# Side-chain swaps in a nanobody against an Mrr domain protein

The target is a type IV restriction endonuclease Mrr domain-containing protein from TACK group archaea, possibly a single domain of it. The binding site spans several strands, adjoining loops and a helical stretch bearing both hydrophobic and charged side chains. Every structure and binding outcome described here is computed rather than measured.

Target sequence: MSCKDANGESVIVQYKRYTSQKVSSPEIQKFIGMMITEYKAKKGIYITTTDFTKPARELAIKHGIELWNGAKIAKLLIEQRKKMQREKSFKPSNLSS

Starting nanobody: QVKLEESGGGSVQAGGSLRLSCAASGHISLIPSMGWFRQVPGKEREGVARIFTIFGLPWYADSVRDRFTISQDNAKNTVYLQMNSLKLEDTAIYYCTLDQIYFFSGRREERVWGQGTQVTVSS

Co-folded model of the target and the binder:
Amino acid sequence: MSCKDANGESVIVQYKRYTSQKVSSPEIQKFIGMMITEYKAKKGIYITTTDFTKPARELAIKHGIELWNGAKIAKLLIEQRKKMQREKSFKPSNLSS
Amino acid sequence: QVKLEESGGGSVQAGGSLRLSCAASGHISLIPSMGWFRQVPGKEREGVARIFTIFGLPWYADSVRDRFTISQDNAKNTVYLQMNSLKLEDTAIYYCTLDQIYFFSGRREERVWGQGTQVTVSS
Repeated sequence: MSCKDANGESVIVQYKRYTSQKVSSPEIQKFIGMMITEYKAKKGIYITTTDFTKPARELAIKHGIELWNGAKIAKLLIEQRKKMQREKSFKPSNLSS
Repeated sequence: QVKLEESGGGSVQAGGSLRLSCAASGHISLIPSMGWFRQVPGKEREGVARIFTIFGLPWYADSVRDRFTISQDNAKNTVYLQMNSLKLEDTAIYYCTLDQIYFFSGRREERVWGQGTQVTVSS
């Protein structure tokens, strides 16, 4: 997935949903190849619901890839849900439970 | 700059259905959320539905739960609101919104509003 940062620079995003498997360095290598060769992007973000192996993290750092694990996603979702709960969406005279 | 292109809406009899679309273009951040607020003239805006697009996680106001469905096209930065079993009280102006979070540049969150789309439900 391709998107842009605040400066208009291309950022390539990969999201992998796993139940228990950690993202390994071969998967990061494949992502780097796609960033450079297919999209010519200098920035990437790899997002997973689980975590990354130590070699994967080390490889990502060397290539300017930001890593988001399940804990980071969960923290973001909690913050966003609190923000939405503070927005008014219910009136006492319209009770629907 | 982000632009929201809204479409859909119009008039329908109670019990009918409508589908709203909202396409985002321009400078899109990593983790946008998109959705709708609605407003009846003289009343406060209220949240209707929202989706965190990269995670595929929808949220609905209680008044529309089980009748409205929010969905997305991952490749097009487009979200859809399928509104079924429409009631008179669903009559309102529906505003698409997009919330952006910027991470690489240190920028804060940003909310963009569409122009609004009239939905009218008649008996």

Numbering runs sequentially along each chain and follows no antibody scheme. All swaps are in the binder, and each step is compared with the baseline, the best design so far.

## Step 1: F103P

Phe103, in CDR3, rests against target Trp68. Predicted binding after F103P is stronger, and the variant becomes the baseline. Proline meets target Asp5, Val11 and Ile45, while binder Ser29 gains a hydrogen bond to the target Lys4 backbone. The compact, rigid ring may help seat the loop on the strands.

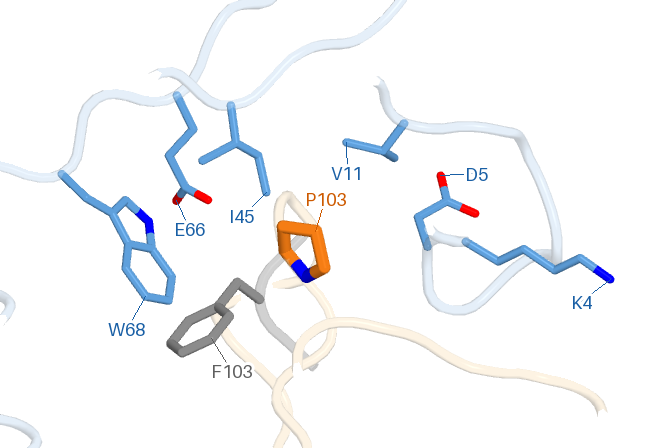
F103P with target Asp5, Val11, Ile45 and Trp68; close-ups show the old side chain in gray, the new one in orange and target residues in blue. Dashes in these pictures mark polar contacts in a single prediction; some don't hold up in repeat predictions, and the text doesn't count them.

## Step 2: F52Y

Phe52, in CDR2, contacts target Ile73 and Leu77. In modelled binding, F52Y is a step backward and is dropped. Tyrosine touches target Leu77 and Gln80 but leaves Ile73, so in this setting the hydroxyl may shift the ring off a hydrophobic contact.

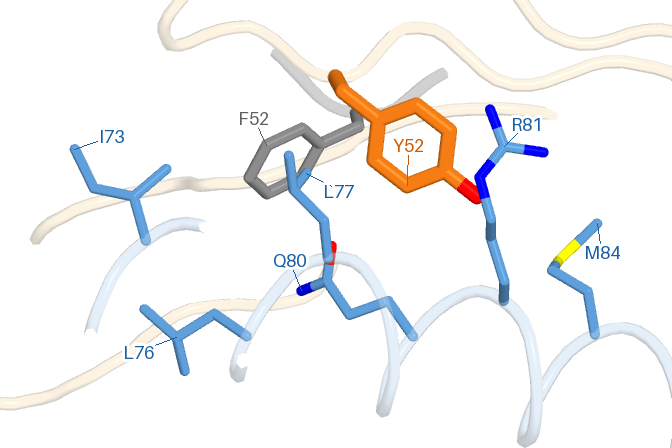
F52Y with target Ile73, Leu77 and Gln80.

## Step 3: R50S/F55M

In CDR2, Arg50 touches target Met84, and Phe55 touches target Arg17, Thr49 and Ile73. R50S/F55M raises predicted affinity, and both swaps are kept. Ser50 retains Met84 and hydrogen-bonds to target Gln80, while Met55 retains only Ile73. A smaller residue and a more flexible one may ease the fit, but neither can be credited alone.

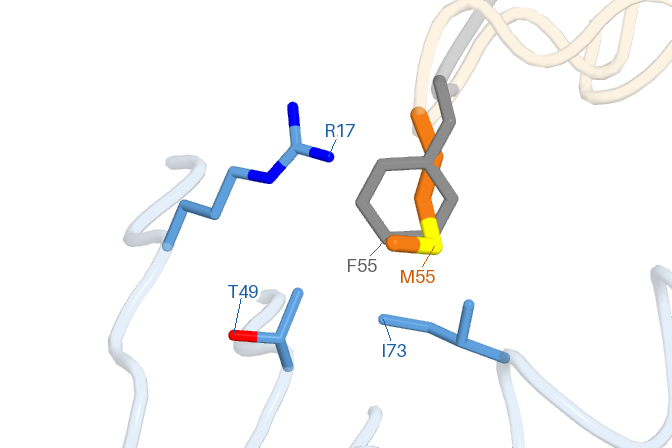
F55M with target Arg17, Thr49 and Ile73.

## Step 4: F52I/I101E

Phe52 now contacts target Ile73, Leu76, Leu77 and Gln80, and CDR3 Ile101 contacts target Trp68 and Leu76. Computed binding after F52I/I101E is weaker, so the pair is discarded. Ile52 keeps only Leu76 and Gln80, Glu101 grazes Leu76 and Lys83, and CDR1 loses backbone hydrogen bonds. Either the missing ring or a charge beside hydrophobic surface could be responsible.

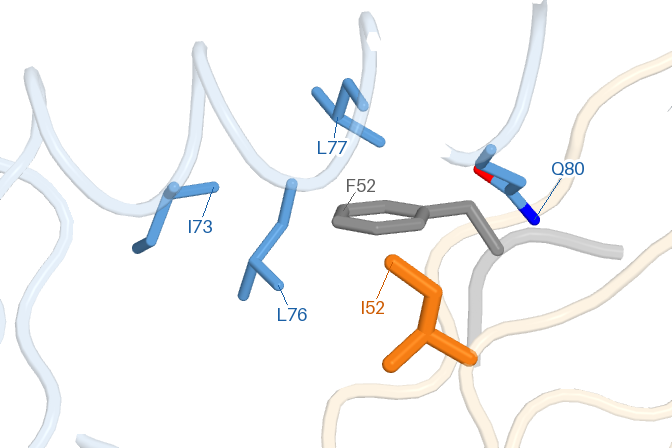
F52I with target Ile73, Leu76, Leu77 and Gln80.

## Step 5: R107I

Arg107, in CDR3, only brushes target Ala6. R107I is a predicted setback and is not kept. Isoleucine is equally peripheral, so local contacts do not explain the result, although binder Ile28 loses its backbone bond to target Lys4.

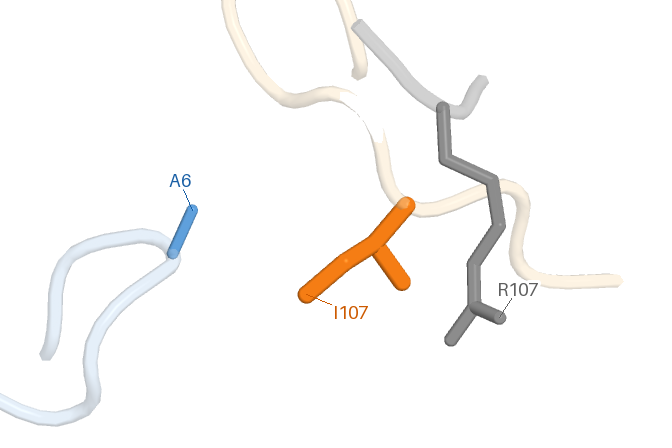
R107I with target Ala6, the old binder laid onto the new pose.

## Step 6: L30A

Leu30, in CDR1, lies against target Cys3, Val13, Ile45 and Trp68. With L30A, expected affinity increases, and the swap joins the baseline. Alanine makes only glancing contact with target Cys3 and Lys4, but its neighbors rearrange. Binder Ser29 pairs backbone to backbone with Lys4, replacing earlier CDR1 hydrogen bonds, while binder Ile31 reaches Trp68 and Ile54 reaches Val13. Removing bulk probably lets these residues settle.

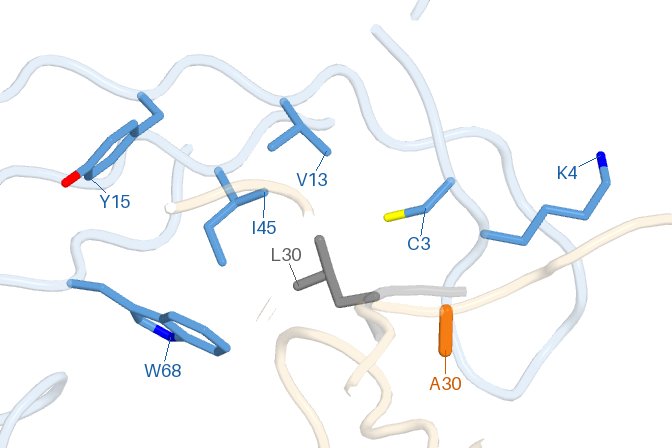
L30A with target Cys3, Lys4, Val13, Ile45 and Trp68.

## Step 7: D99Q

Asp99, in CDR3, hydrogen-bonds to target Gln80. Binding after D99Q is predicted to be weaker, and aspartate stays. Glutamine loses that bond and just reaches target Lys83, while binder Arg111 loses its bond to the Lys83 backbone. The short, acidic side chain seems better suited to this polar network.

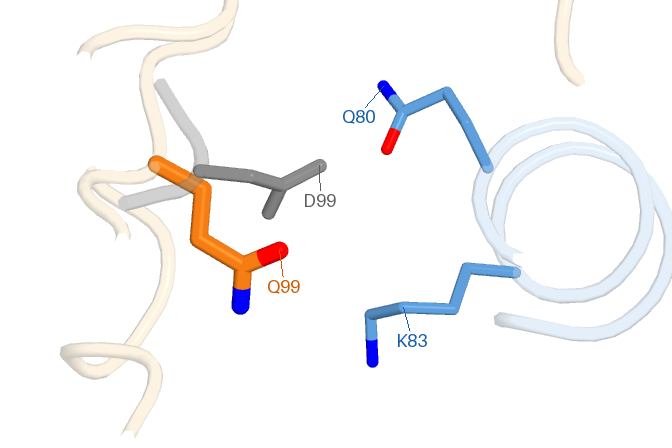
D99Q with target Gln80 and Lys83.

## Step 8: F52Y

In the current baseline, Phe52 sits against target Leu76, Leu77 and Gln80. Here F52Y is neither a clear gain nor a loss in modelled binding, and phenylalanine remains. Tyrosine preserves all three contacts and adds a hydrogen bond to the Leu76 backbone, which may only repay the cost of removing water from the hydroxyl. Comparison with step 2 suggests that tolerance depends on the surrounding residues.

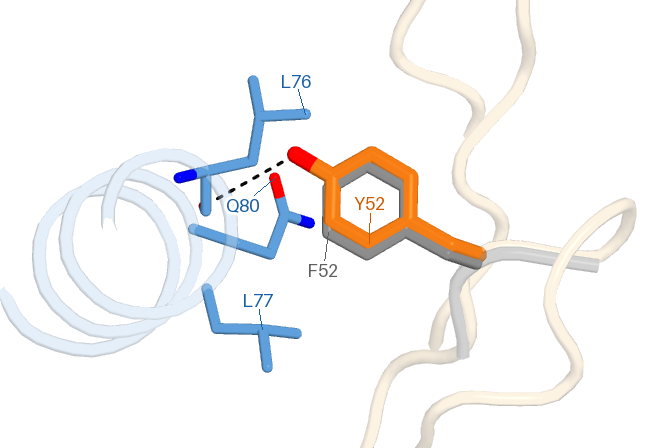
F52Y with target Leu76, Leu77 and Gln80.

## Step 9: I31W

Ile31, in CDR1, contacts target Trp68. I31W lowers computed affinity and is set aside. Tryptophan spreads across target Ile47, Trp68, Ile73 and Leu76, but the binder loses the contacts of Ser29 with Lys4, Phe52 with Leu76 and Ile54 with Val13. The large ring apparently gains surface by displacing its neighbors.

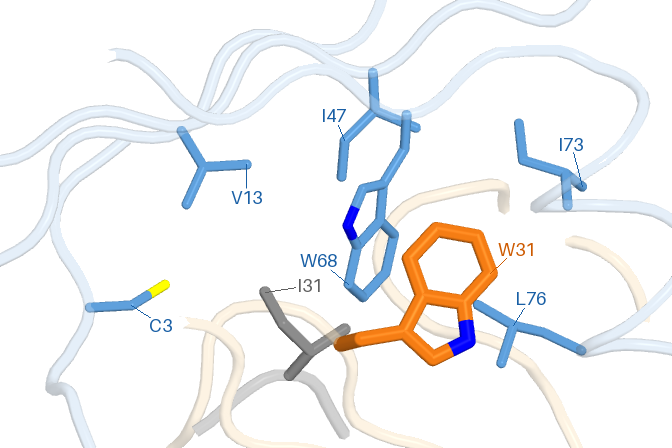
I31W with target Ile47, Trp68, Ile73 and Leu76.

## Step 10: M55F/P103F

Met55 now touches target Tyr15 and Ile47, and Pro103 touches target Cys3, Lys4, Asp5 and Val11. Predicted binding after M55F/P103F is far weaker, and neither reversion is kept. Phe55 adds target Ile73 and Leu76, Phe103 trades Lys4 and Asp5 for Val13 and Ile45, and binder Ser29 loses its backbone pairing. Step 1 makes Phe103 a suspect, though Phe55 may share the cost.

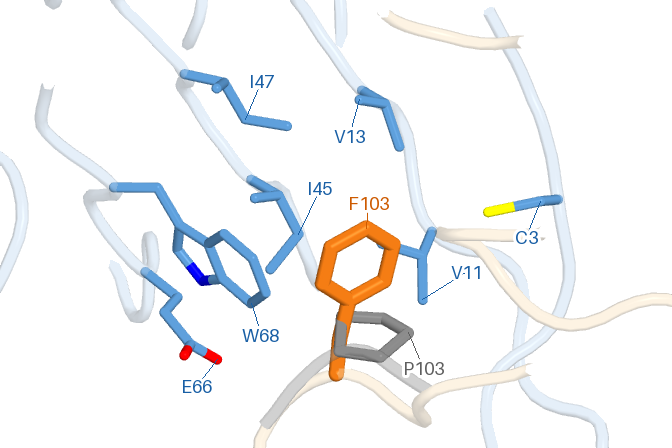
P103F with target Cys3, Val11, Val13 and Ile45.

## Step 11: R108I/R111Y

In CDR3, Arg108 forms a salt bridge with target Glu79 and lies against the like-charged Lys83. Arg111 bridges to target Glu87 and hydrogen-bonds to the Lys83 backbone. R108I/R111Y is a large step backward in modelled binding and is discarded. Tyr111 rests on Lys83, which Ile108 scarcely reaches. Losing both bridges probably outweighs any relief of charge repulsion.

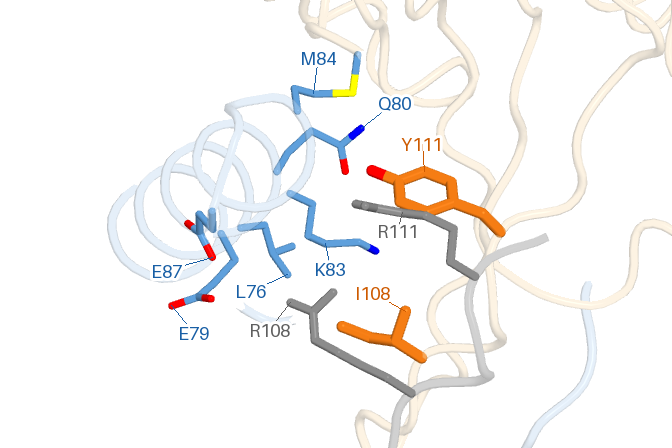
R108I/R111Y with target Glu79, Lys83 and Glu87.

## Step 12: F104K

Phe104, in CDR3, covers target Val11, Lys43, Gly64 and Glu66, with a backbone hydrogen bond to Glu66. Expected affinity falls with F104K, so the baseline stands. Lysine keeps that bond but touches only Glu66, forming no salt bridge. A slender, charged chain is likely a poor substitute for the ring's broad surface.

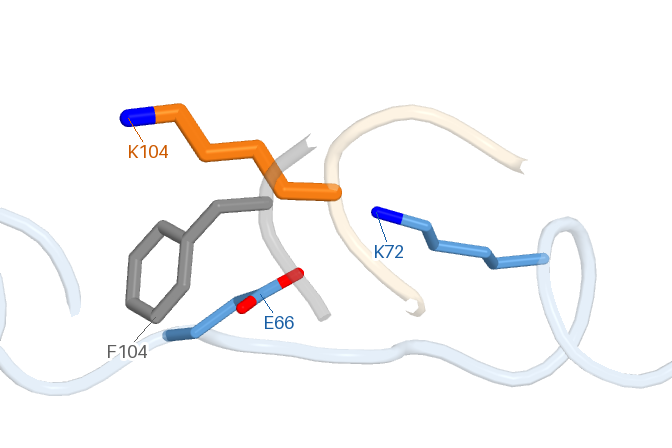
F104K with target Glu66 and Lys72, the old binder laid onto the new pose.

## Step 13: A30V

Ala30 lightly touches target Cys3 and Lys4. Computed binding after A30V is weaker, and alanine stays. Valine reaches target Trp68, but binder Ser29 loses its backbone pairing and Pro103 leaves Cys3 and Lys4. As with leucine, the extra bulk seems to hinder neighboring contacts.

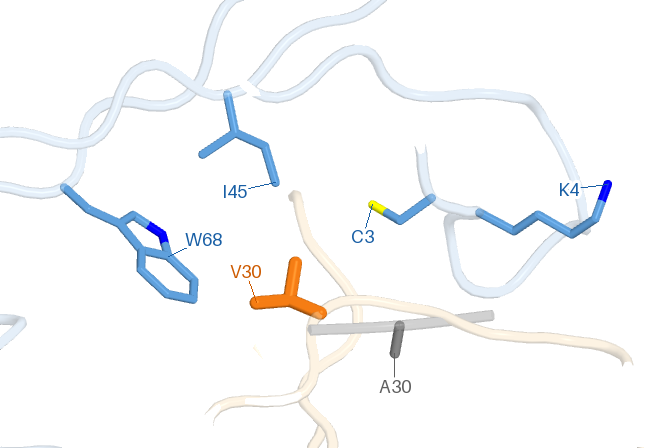
A30V with target Cys3, Lys4 and Trp68.

## Step 14: I54L

Ile54, in CDR2, contacts target Met1 and Val13. I54L is about neutral for predicted binding and is not adopted. Leucine meets the same residues, suggesting that either branching pattern fits this hydrophobic spot.

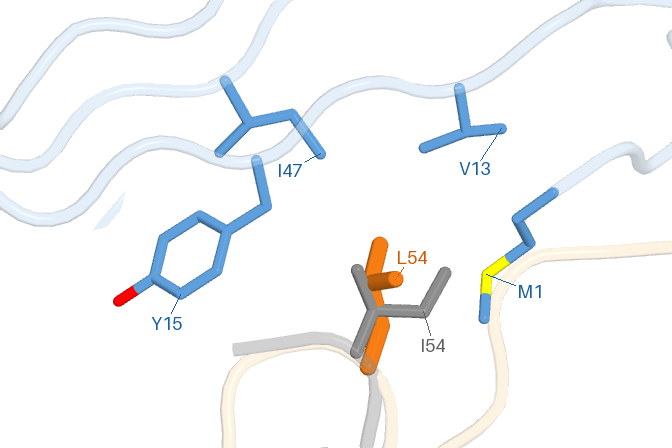
I54L with target Met1 and Val13.

## Step 15: R111Y

Arg111 engages target Glu87 and the Lys83 backbone. With R111Y alone, modelled affinity decreases, and arginine is retained. Tyrosine lies against Lys83 without either polar bond, and binder Arg108 also loses its bridge to target Glu79. Arg111 thus appears to support the wider charged network, and the larger drop in step 11 hints that Arg108 contributes too.

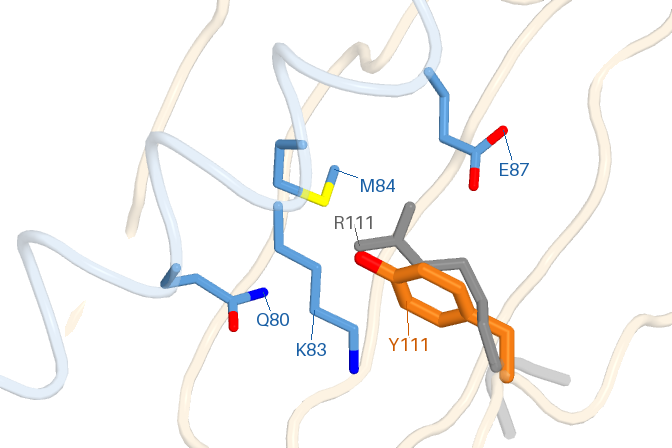
R111Y with target Lys83 and Glu87.

## Step 16: S29T/F52H

Ser29, in CDR1, pairs with the target Lys4 backbone, and Phe52 contacts target Leu76, Leu77 and Gln80. Predicted binding after S29T/F52H is weaker, and both swaps are dropped. Thr29 keeps the pairing and adds contact with Lys4, whereas His52 retains only Leu77. The smaller, more polar ring is the likelier cause, although the swaps are not separated.

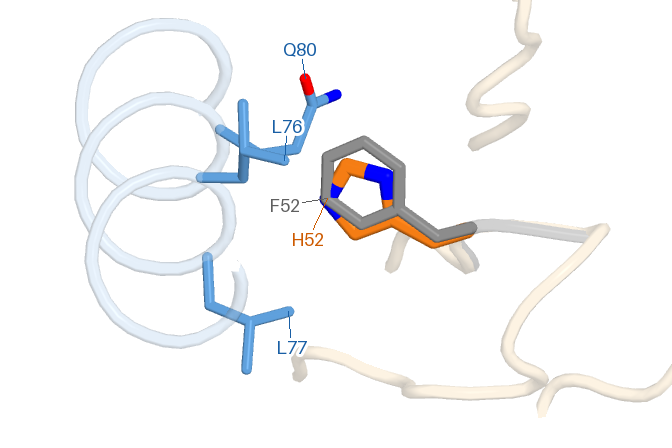
F52H with target Leu76, Leu77 and Gln80.

## The resulting design

The best design overall is L30A/R50S/F55M/F103P, reached at step 6. It is predicted to bind far better than the starting nanobody, with a confidently modelled interface.

Final nanobody: QVKLEESGGGSVQAGGSLRLSCAASGHISAIPSMGWFRQVPGKEREGVASIFTIMGLPWYADSVRDRFTISQDNAKNTVYLQMNSLKLEDTAIYYCTLDQIYPFSGRREERVWGQGTQVTVSS

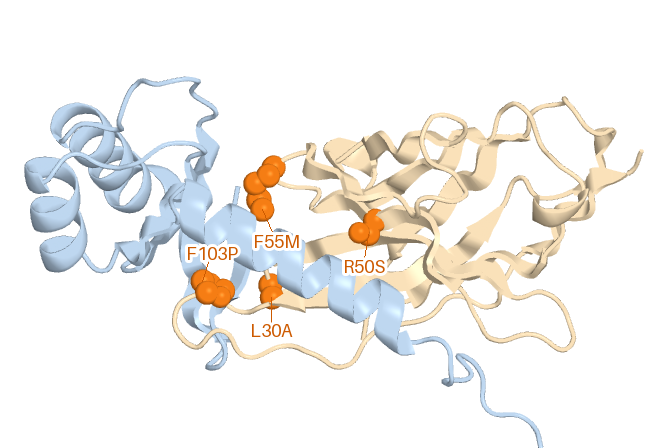
The final complex, with the target in pale blue, the binder in pale orange and side chains that differ from the start as orange spheres.

## What the target wants from a binder

Along the target's strands, the predictions favor compact binder residues: Ala30 beside the backbone pairing of Ser29 with target Lys4, and Pro103 against target Cys3, Lys4, Asp5 and Val11. They also favor moderate hydrophobic bulk nearby, with Ile31 on target Trp68 and isoleucine or leucine at 54 on target Met1 and Val13. Binder Phe104 supplies a broad ring over target Val11, Lys43 and Glu66.

Along the helical stretch, they favor binder Phe52 on target Leu76, Leu77 and Gln80, with tyrosine at best its equal. The polar contacts call for binder Asp99 at target Gln80, Arg111 at target Glu87 and probably Arg108 at target Glu79. Binder Ser50 and Met55 are supported only as a pair.

The predictions argue against enlarging binder positions 30 or 31, restoring phenylalanine at 103, putting lysine at 104, or removing the charges at 99, 107 or 111. On this target, added contacts are no guarantee of better predicted binding, especially when they displace those of neighboring residues.